Editing a minibinder against a FAS1-like dehydratase domain

The binder covered an exposed strand edge on the target, a FAS1-like dehydratase domain-containing protein, along with neighbouring helices and loops. Every structure here was predicted, and every binding outcome was computed from those structures rather than measured.

Target sequence: MIQNAIGQKSAPHSIDIEKGAIIKFAQAIEDDNPVYNDEQAARESRYGGLIAPPTFLRSVGVDRPEYPFDMPFTRLLDGGSDWEYFHPIRAGDRITAVAEIADINERTGRMGLMIITSIVVTYRNQFDQVAATQTSTSIRY

Starting binder, 88 residues: ERLKYREPPLARRPLETVDGVTVYAVDRIDDVLSVRVRVAPGKSIRAATEAIRDRYADDRDMASSALPLSAAPGRGPLLNILFHRPLD

Computed backbone of the complex, before any changes:
């Protein structure tokens, strides 16, 4: 029964947020805001130090929860993602990401049987605050 | 401080092309505008951001951020461009 997958969590994946990674990301997206690029300017800002652009977290890897069954479908469609950010990501933070299967369903349509999985990733900082969540939909067929 | 946005599904037909930027989706949640685009090869992300700001942003003073998604040979990068309240 595929519903046994609901609640399945990935192993925690932790990464230290390095100032060089923030600067490189900001340069790659061509964002010259000093709080992403200049440690001194960022230190004098209300943030007190370098912060990442809000889109940075997508670049941080996250382990996928394992299905507790053998997934028969190899084709994958991206059903979209919803992001919510609660706290800035700071240079020097330790971010731990945990992915959880929040929902899973079979659906049949014109293309045949599909398995639709909703996955929530929670990004926590070293103070155990939720800095962000990502809810994504994965469609296998 | 709170920022909420949607990344739309990848495989959609384009809505329009604006100054070398092909638009696939436009989402507005609270005060955040999220636009899924493909940028023509050779066009900078900054120039693409300004073209989209001119076309879709209600407040030209909004901060912007880009979220790179993928690149394919000969097609230019696929990304989401967010417009949101300035972070200061």
């Amino acid at each position: 029964m595929i519903q046994n997958a609901i609640g399945q969590k990935s192993a925690p994946h932790s990464i230290d947020i390095e100032k060089g990674a923030i600067i490189k990301f900001a340069q790659a997206i061509e964002d010259d805001n000093p709080v992403y690029n200049d440690e001194q300017a960022a230190r004098e800002s209300r943030y007190g130090g370098l912060i990442a652009p809000p889109t940075f977290l997508r670049s941080v890897g996250v382990d996928r929860p394992e299905y507790p069954f053998d997934m028969p479908f190899t084709r994958l469609l991206d059903g979209g993602s919803d992001w919510e950010y609660f706290h800035p990501i700071r240079a020097g933070d330790r971010i731990t990401a945990v992915a959880e299967i929040a929902d899973i369903n079979e659906r049949t349509g014109r293309m045949g049987l599909m398995i639709i999985t909703s996955i929530v990733v929670t990004y926590r900082n070293q103070f155990d605050q939720v800095a962000a969540t990502q809810t994504s939909t994965s469609i296998r067929y | 401080e709170r920022l909420k946005y949607r990344e739309p599904p990848l495989a959609r037909r384009p809505l329009e092309t604006v100054d070398g930027v092909t638009v696939y989706a436009v989402d507005r949640i609270d005060d955040v505008l999220s636009v899924r685009v493909r940028v023509a090869p050779g066009k900078s992300i900054r120039a693409a951001t300004e073209a989209i700001r001119d076309r879709y942003a209600d407040d030209r003073d909004m901060a912007s951020s880009a979220l790179p998604l993928s690149a394919a040979p000969g097609r230019g990068p696929l990304l989401n461009i967010l417009f949101h309240r300035p972070l200061d």

The binder's first strand paired with target S81, W83 and Y85, while its fifth strand lay against target F25, I29, P54, T55 and R58. Each step edited the best binder so far, called the parent sequence. Edited positions always belong to the binder.

Step 1. The edits were Y5F and I45R. Y5, in the first strand, lay against target W83 and Y85; I45, in the first helix, met target I29 and E30. Predicted recognition of the target was far poorer. No reliable pose emerged. Arginine may have suited the nonpolar I29 badly, though the lost tyrosine hydroxyl could also have mattered.

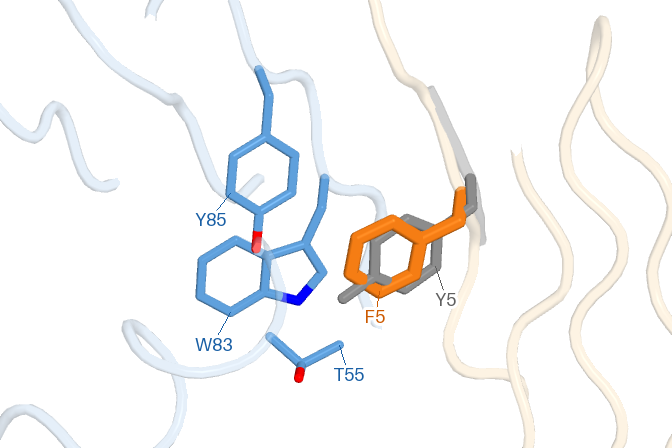
Y5F near target T55, W83 and Y85, with the old side chain gray, the new one orange and target residues blue. The close-ups each come from a single predicted structure, whose polar contacts are dashed; a bond that most other predictions lack is treated as absent in the text.

Step 2. R46K changed a helix residue hydrogen-bonded to target E30, and L67F a fifth-strand residue touching target T55 and R58. The computed verdict was a roughly equivalent binder, and the parent sequence stayed. K46 formed a salt bridge with target D32, and F67 additionally reached target F25 and S59. Binder S65 lost target P54, so gains and losses perhaps cancelled.

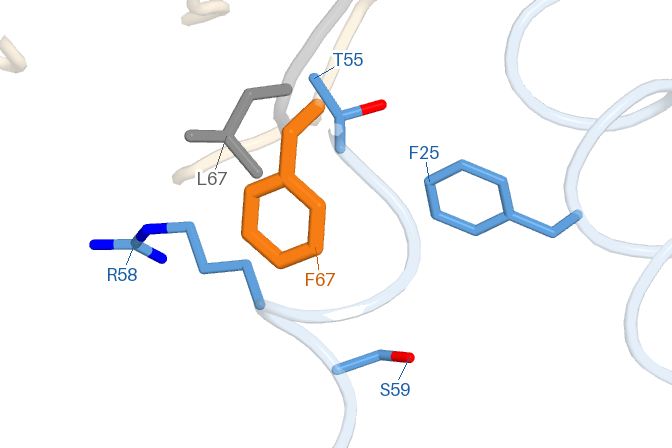
L67F with target F25, T55, R58 and S59.

Step 3. K4Y and E7D altered the first strand. K4 touched target E84; E7 bridged to target R58 and hydrogen-bonded to S81 and W83. The predicted outcome was a loss of affinity. Y4 gained a hydrogen bond to target D82. D7 kept its polar bonds but no longer nestled against target S81 and W83, suggesting that aspartate was too short; losing a positive charge beside target E84 may also have hurt.

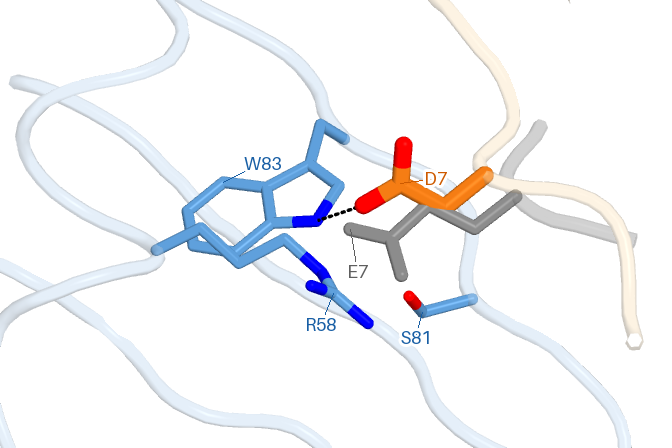
E7D with target R58, S81 and W83.

Step 4. This step combined L3D, P9R, L10K and S44K. L3 rested on target P54 and Y85, and P9 on target G79 and G80. S44 grazed target E30, while L10 had no lasting partner. All told, the variant was predicted to bind far more weakly. It could not be placed reliably. Putting a charge against nonpolar rings at position 3 was one plausible cause.

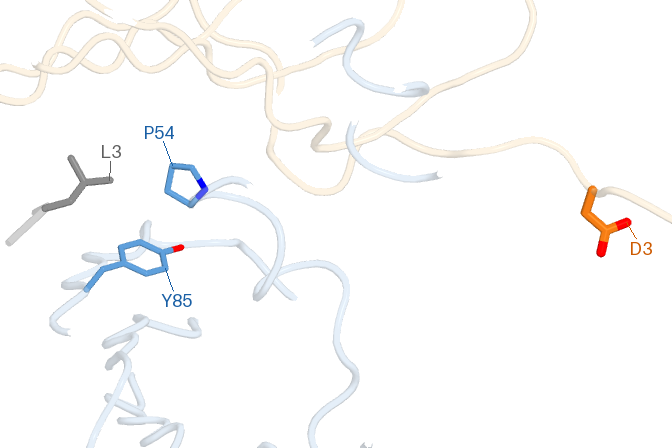
L3D, overlaid on the earlier pose, with target P54 and Y85.

Step 5. R6E came with L10H in the following loop. R6 had bridged to target D82 and hydrogen-bonded to the target G79 backbone; L10 made no stable contact. Modelled recognition was poorer. The pose was uncertain, but glutamate would probably repel target D82 and could not donate arginine's hydrogen bond.

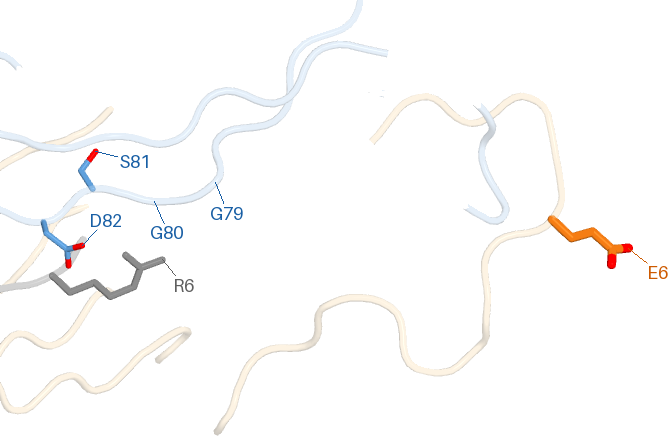
R6E, overlaid on the earlier pose, with target G79, G80, S81 and D82.

Step 6. S65T and L67I changed the fifth strand, where S65 touched target P54 and L67 met target T55 and R58. The prediction was a severely impaired binder, without a dependable pose. Both new side chains branch next to the backbone, which may have crowded this patch, although phenylalanine had fitted at 67.

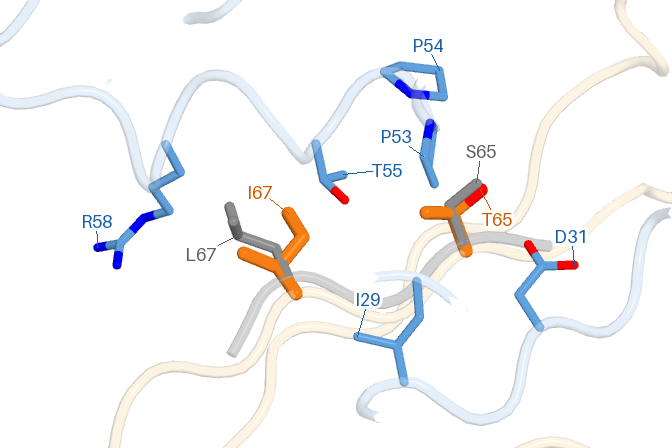
S65T and L67I with target I29, D31, P53, P54, T55 and R58.

Step 7. The edits were L3W, K4E, I45V and D88A. L3 touched target P54 and Y85, K4 target E84, and I45 target I29 and E30; D88 bridged to target R46. A large loss of affinity was predicted, and no convincing complex formed. Tryptophan's bulk and a new negative charge beside target E84 were both suspects.

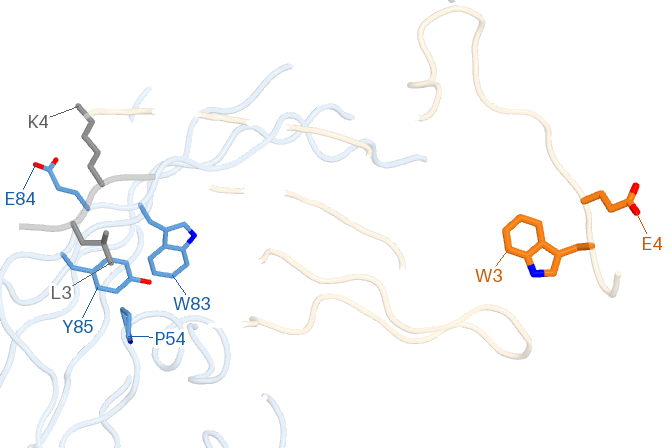
L3W and K4E, overlaid on the earlier pose, with target P54, W83, E84 and Y85.

Step 8. K4R changed the residue lying against target E84, and D58K a loop residue with no regular target contact. Overall, the variant was predicted to bind more strongly, and it became the parent sequence. R4 still touched target E84, and K58 found no partner. The contacts did not explain the gain, though added positive charge may have suited this acidic surface.

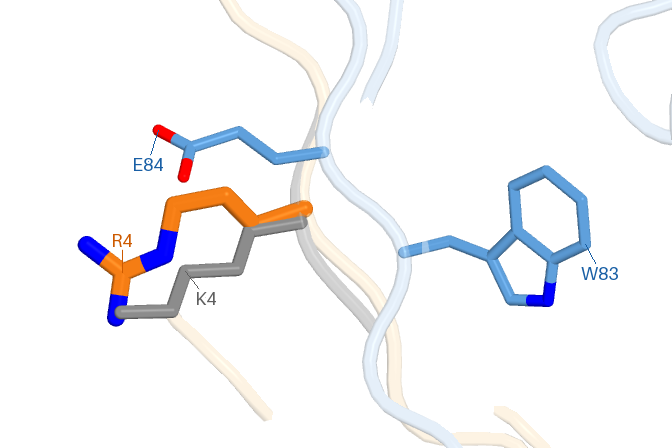
K4R with target W83 and E84.

Step 9. L3I was paired with D88Q. In the new parent sequence, L3 touched target P54 and shared backbone bonds with Y85, while the terminal D88 only skimmed the loop around target R46. Predicted recognition was poorer. Q88 gained a backbone bond to target R46, but I3 leaned on target Y85 instead of P54, and binder Y5 lost its bond to P54. Leucine's shape seemed to fit better.

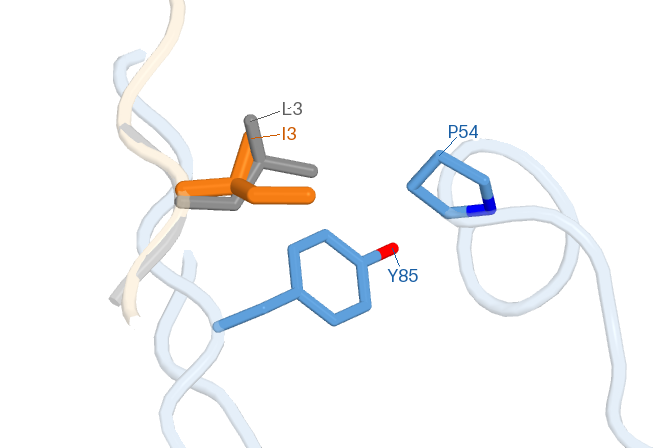
L3I with target P54 and Y85.

Step 10. The edits were R2I and L3Y. R2, in the opening loop, bridged to target E84 and rested on F86; L3 sat against target P54. The modelled verdict was an impaired binder. I2 kept only target F86, while Y3 touched target P54 and Y85. Binder Y5 switched its hydrogen bond from P54 to Y85. The missing salt bridge probably contributed.

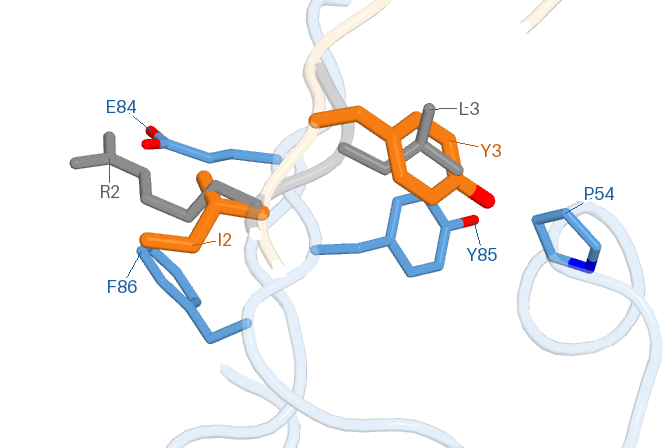
L3Y and R2I with target P54, E84, Y85 and F86.

Step 11. L3V, Y5W, E7L and S44A came together. L3 and Y5 engaged target P54 and Y85, Y5 and E7 bonded to target W83, E7 bridged to target R58, and S44 brushed target E30. The predicted outcome was a large loss of affinity, with the pose unresolved. Leucine could not replace E7's polar bonds, and resizing its strand neighbours may have compounded that.

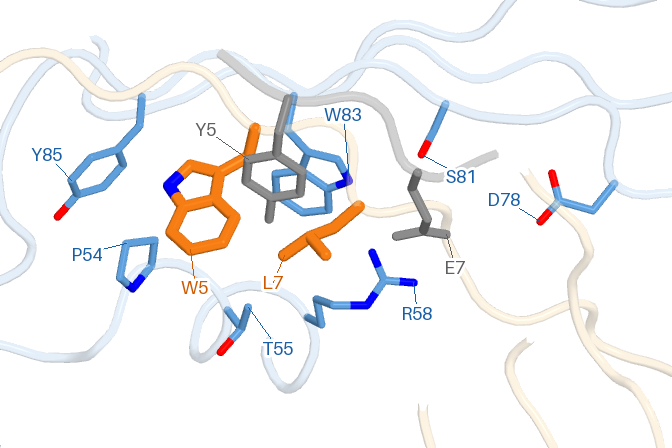
Y5W and E7L with target P54, T55, R58, D78, S81, W83 and Y85.

Step 12. This step made R2I, E7G, R46L and D88N. R2, E7 and R46 had bridged to target E84, R58 and D32 respectively; D88 was peripheral. Taken together, the edits were predicted to weaken binding greatly. No trustworthy pose remained. The charges behind those bridges were gone, and glycine may have loosened the pairing strand.

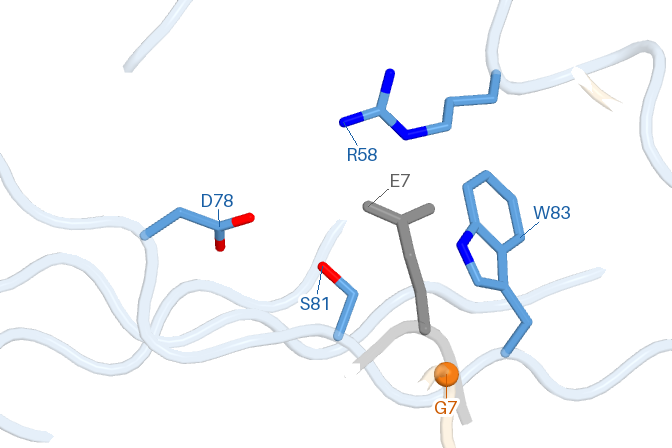
E7G, overlaid on the earlier pose, with target R58, D78, S81 and W83.

Step 13. The edits were R2K, R12W, S65Y and A66V. R2 met target E84 and F86, and R12 had no consistent partner. S65 touched target P54, A66 touched target I29, and both hydrogen-bonded to target T55. Computed recognition was far poorer. K2 and V66 preserved their contacts, but Y65 lost the T55 bond, and binder L82 and H84 left target T55 and P54. Added bulk probably pushed these neighbours away.

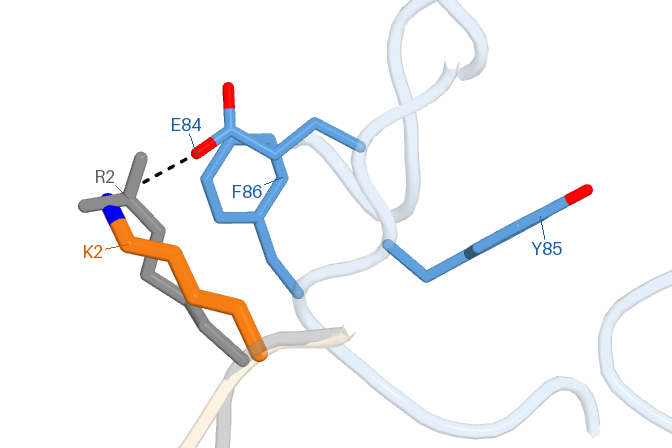
R2K with target E84, Y85 and F86.

Step 14. Y5F was joined by L10A, S65N and D88A. Y5 hydrogen-bonded to the target P54 backbone and S65 to target T55; L10 grazed target D78, and D88 the loop around target R46. The prediction was an impaired binder. F5 kept its ring contacts, A10 paired with target D78, and N65 bonded to target D31. These apparently did not offset the lost P54 and T55 bonds.

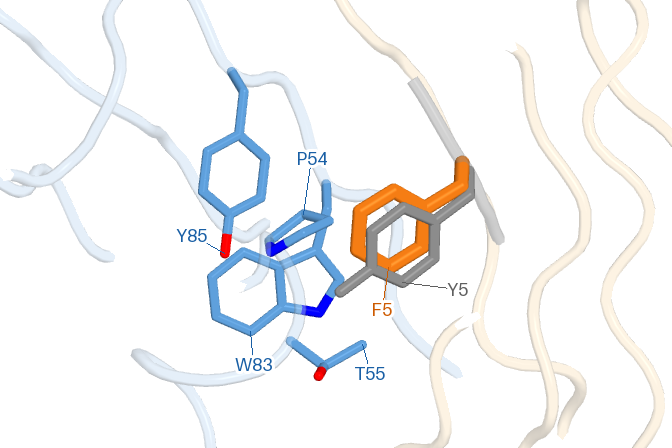
Y5F with target P54, T55, W83 and Y85.

Step 15. The edits were E1Y, R2M, S65W and D88L. R2 engaged target E84 and F86, and S65 target P54 and T55; the terminal residues only skimmed the target. Affinity was predicted to fall. Y1 stayed marginal, W65 covered target P54 and T55, and L88 reached target Y47. The added nonpolar contact seemingly failed to replace R2's salt bridge and serine's hydrogen bond.

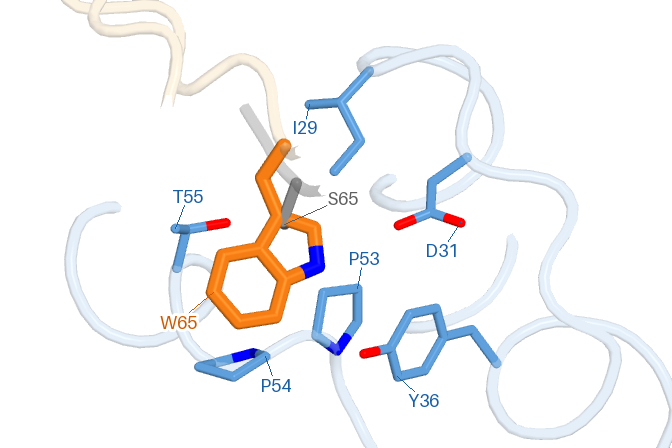
S65W with target I29, D31, Y36, P53, P54 and T55.

Step 16. P8R and R46H were tried together. P8, just past the first strand, brushed target D78 and G80; R46 held target E30 and D32. In sum, the variant was expected to bind more weakly. R8 found no lasting partner. H46 stayed on E30 but lost the D32 bridge, plausibly because histidine is shorter and mostly uncharged.

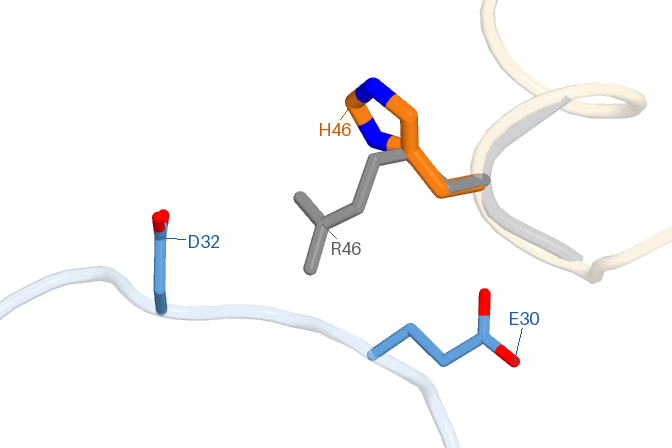
R46H with target E30 and D32.

Step 17. R13E, R36Q, A71S and P77R changed a loop and the fourth, fifth and sixth strands, all at positions without stable target contacts. Predicted recognition was far better, and this variant became the parent sequence. Among the new residues only R77 engaged the target, hydrogen-bonding to the A28 backbone. It may have anchored that helix, but effects of the other edits on the binder's fold could not be excluded.

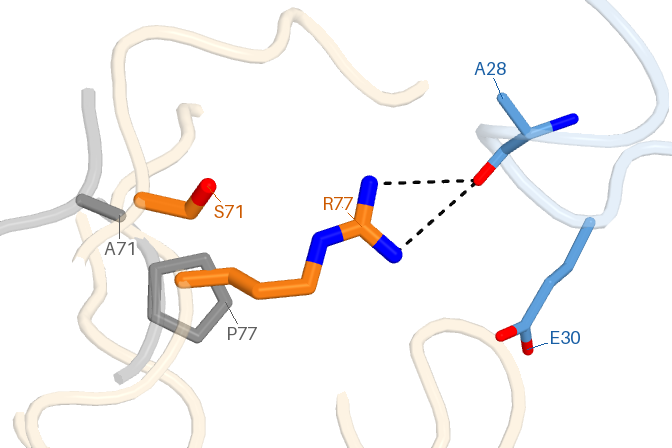
P77R and A71S with target A28 and E30.

Step 18. The edits were R4Q and L10F. R4 lay against target E84, and L10 grazed target D78. The computed verdict was a severely impaired binder. Q4 still touched E84, while F10 made no lasting contact. Losing positive charge near the acidic strand may have mattered, but the contacts did not account for so large a drop.

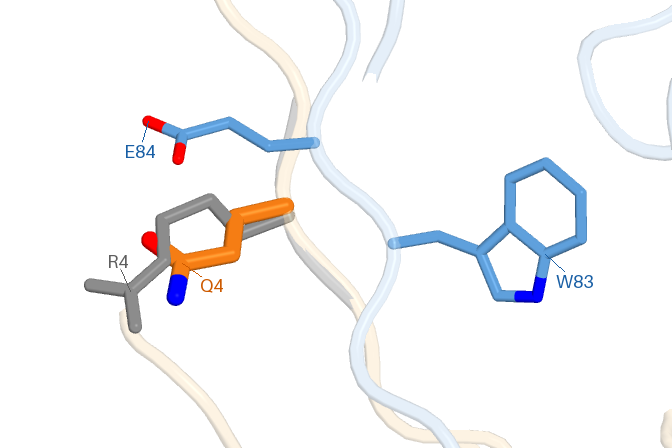
R4Q with target W83 and E84.

Step 19. This step combined R4H, R6E, E7Y and L87E. R4 touched target E84, R6 and E7 bridged to target D82 and R58, and L87, near the chain's end, met target R46, Y47 and P54. The predicted outcome was a large loss of affinity, with no credible pose. Disrupting the strand's charge pattern was a likely cause.

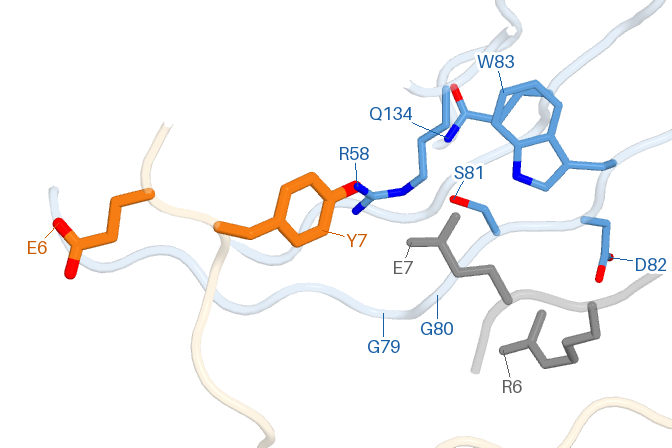
E7Y and R6E, overlaid on the earlier pose, with target R58, G79, G80, S81, D82, W83 and Q134.

The best design came from step 17 and carried K4R, R13E, R36Q, D58K, A71S and P77R. Its interface was confidently modelled, and it was predicted to bind far better than the start.

Final binder: ERLRYREPPLAREPLETVDGVTVYAVDRIDDVLSVQVRVAPGKSIRAATEAIRDRYAKDRDMASSALPLSSAPGRGRLLNILFHRPLD

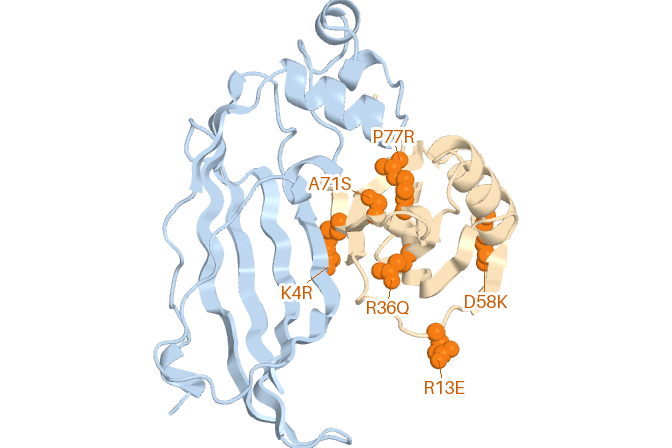
The final complex, with the target pale blue, the binder pale orange and side chains differing from the start as orange spheres.

Because edits always came in groups, single-position preferences remained inferences. The predictions favored a binder strand paired with target S81, W83 and Y85, carrying positive side chains at 2, 4 and 6 along target E84 and D82, and glutamate at 7 for target R58. Leucine at 3 and tyrosine at 5 suited the patch around target P54 and Y85.

Beside the strand, they favored small residues at binder 65 and 66 near target T55, leucine or phenylalanine at 67, and isoleucine at 45 against target I29. A long positive side chain at binder 46 suited target E30 and D32, and arginine at 77 reached target A28. The changes to avoid were acidic residues facing the acidic strand, lost salt bridges, replacements for binder L3, and extra bulk at binder 65.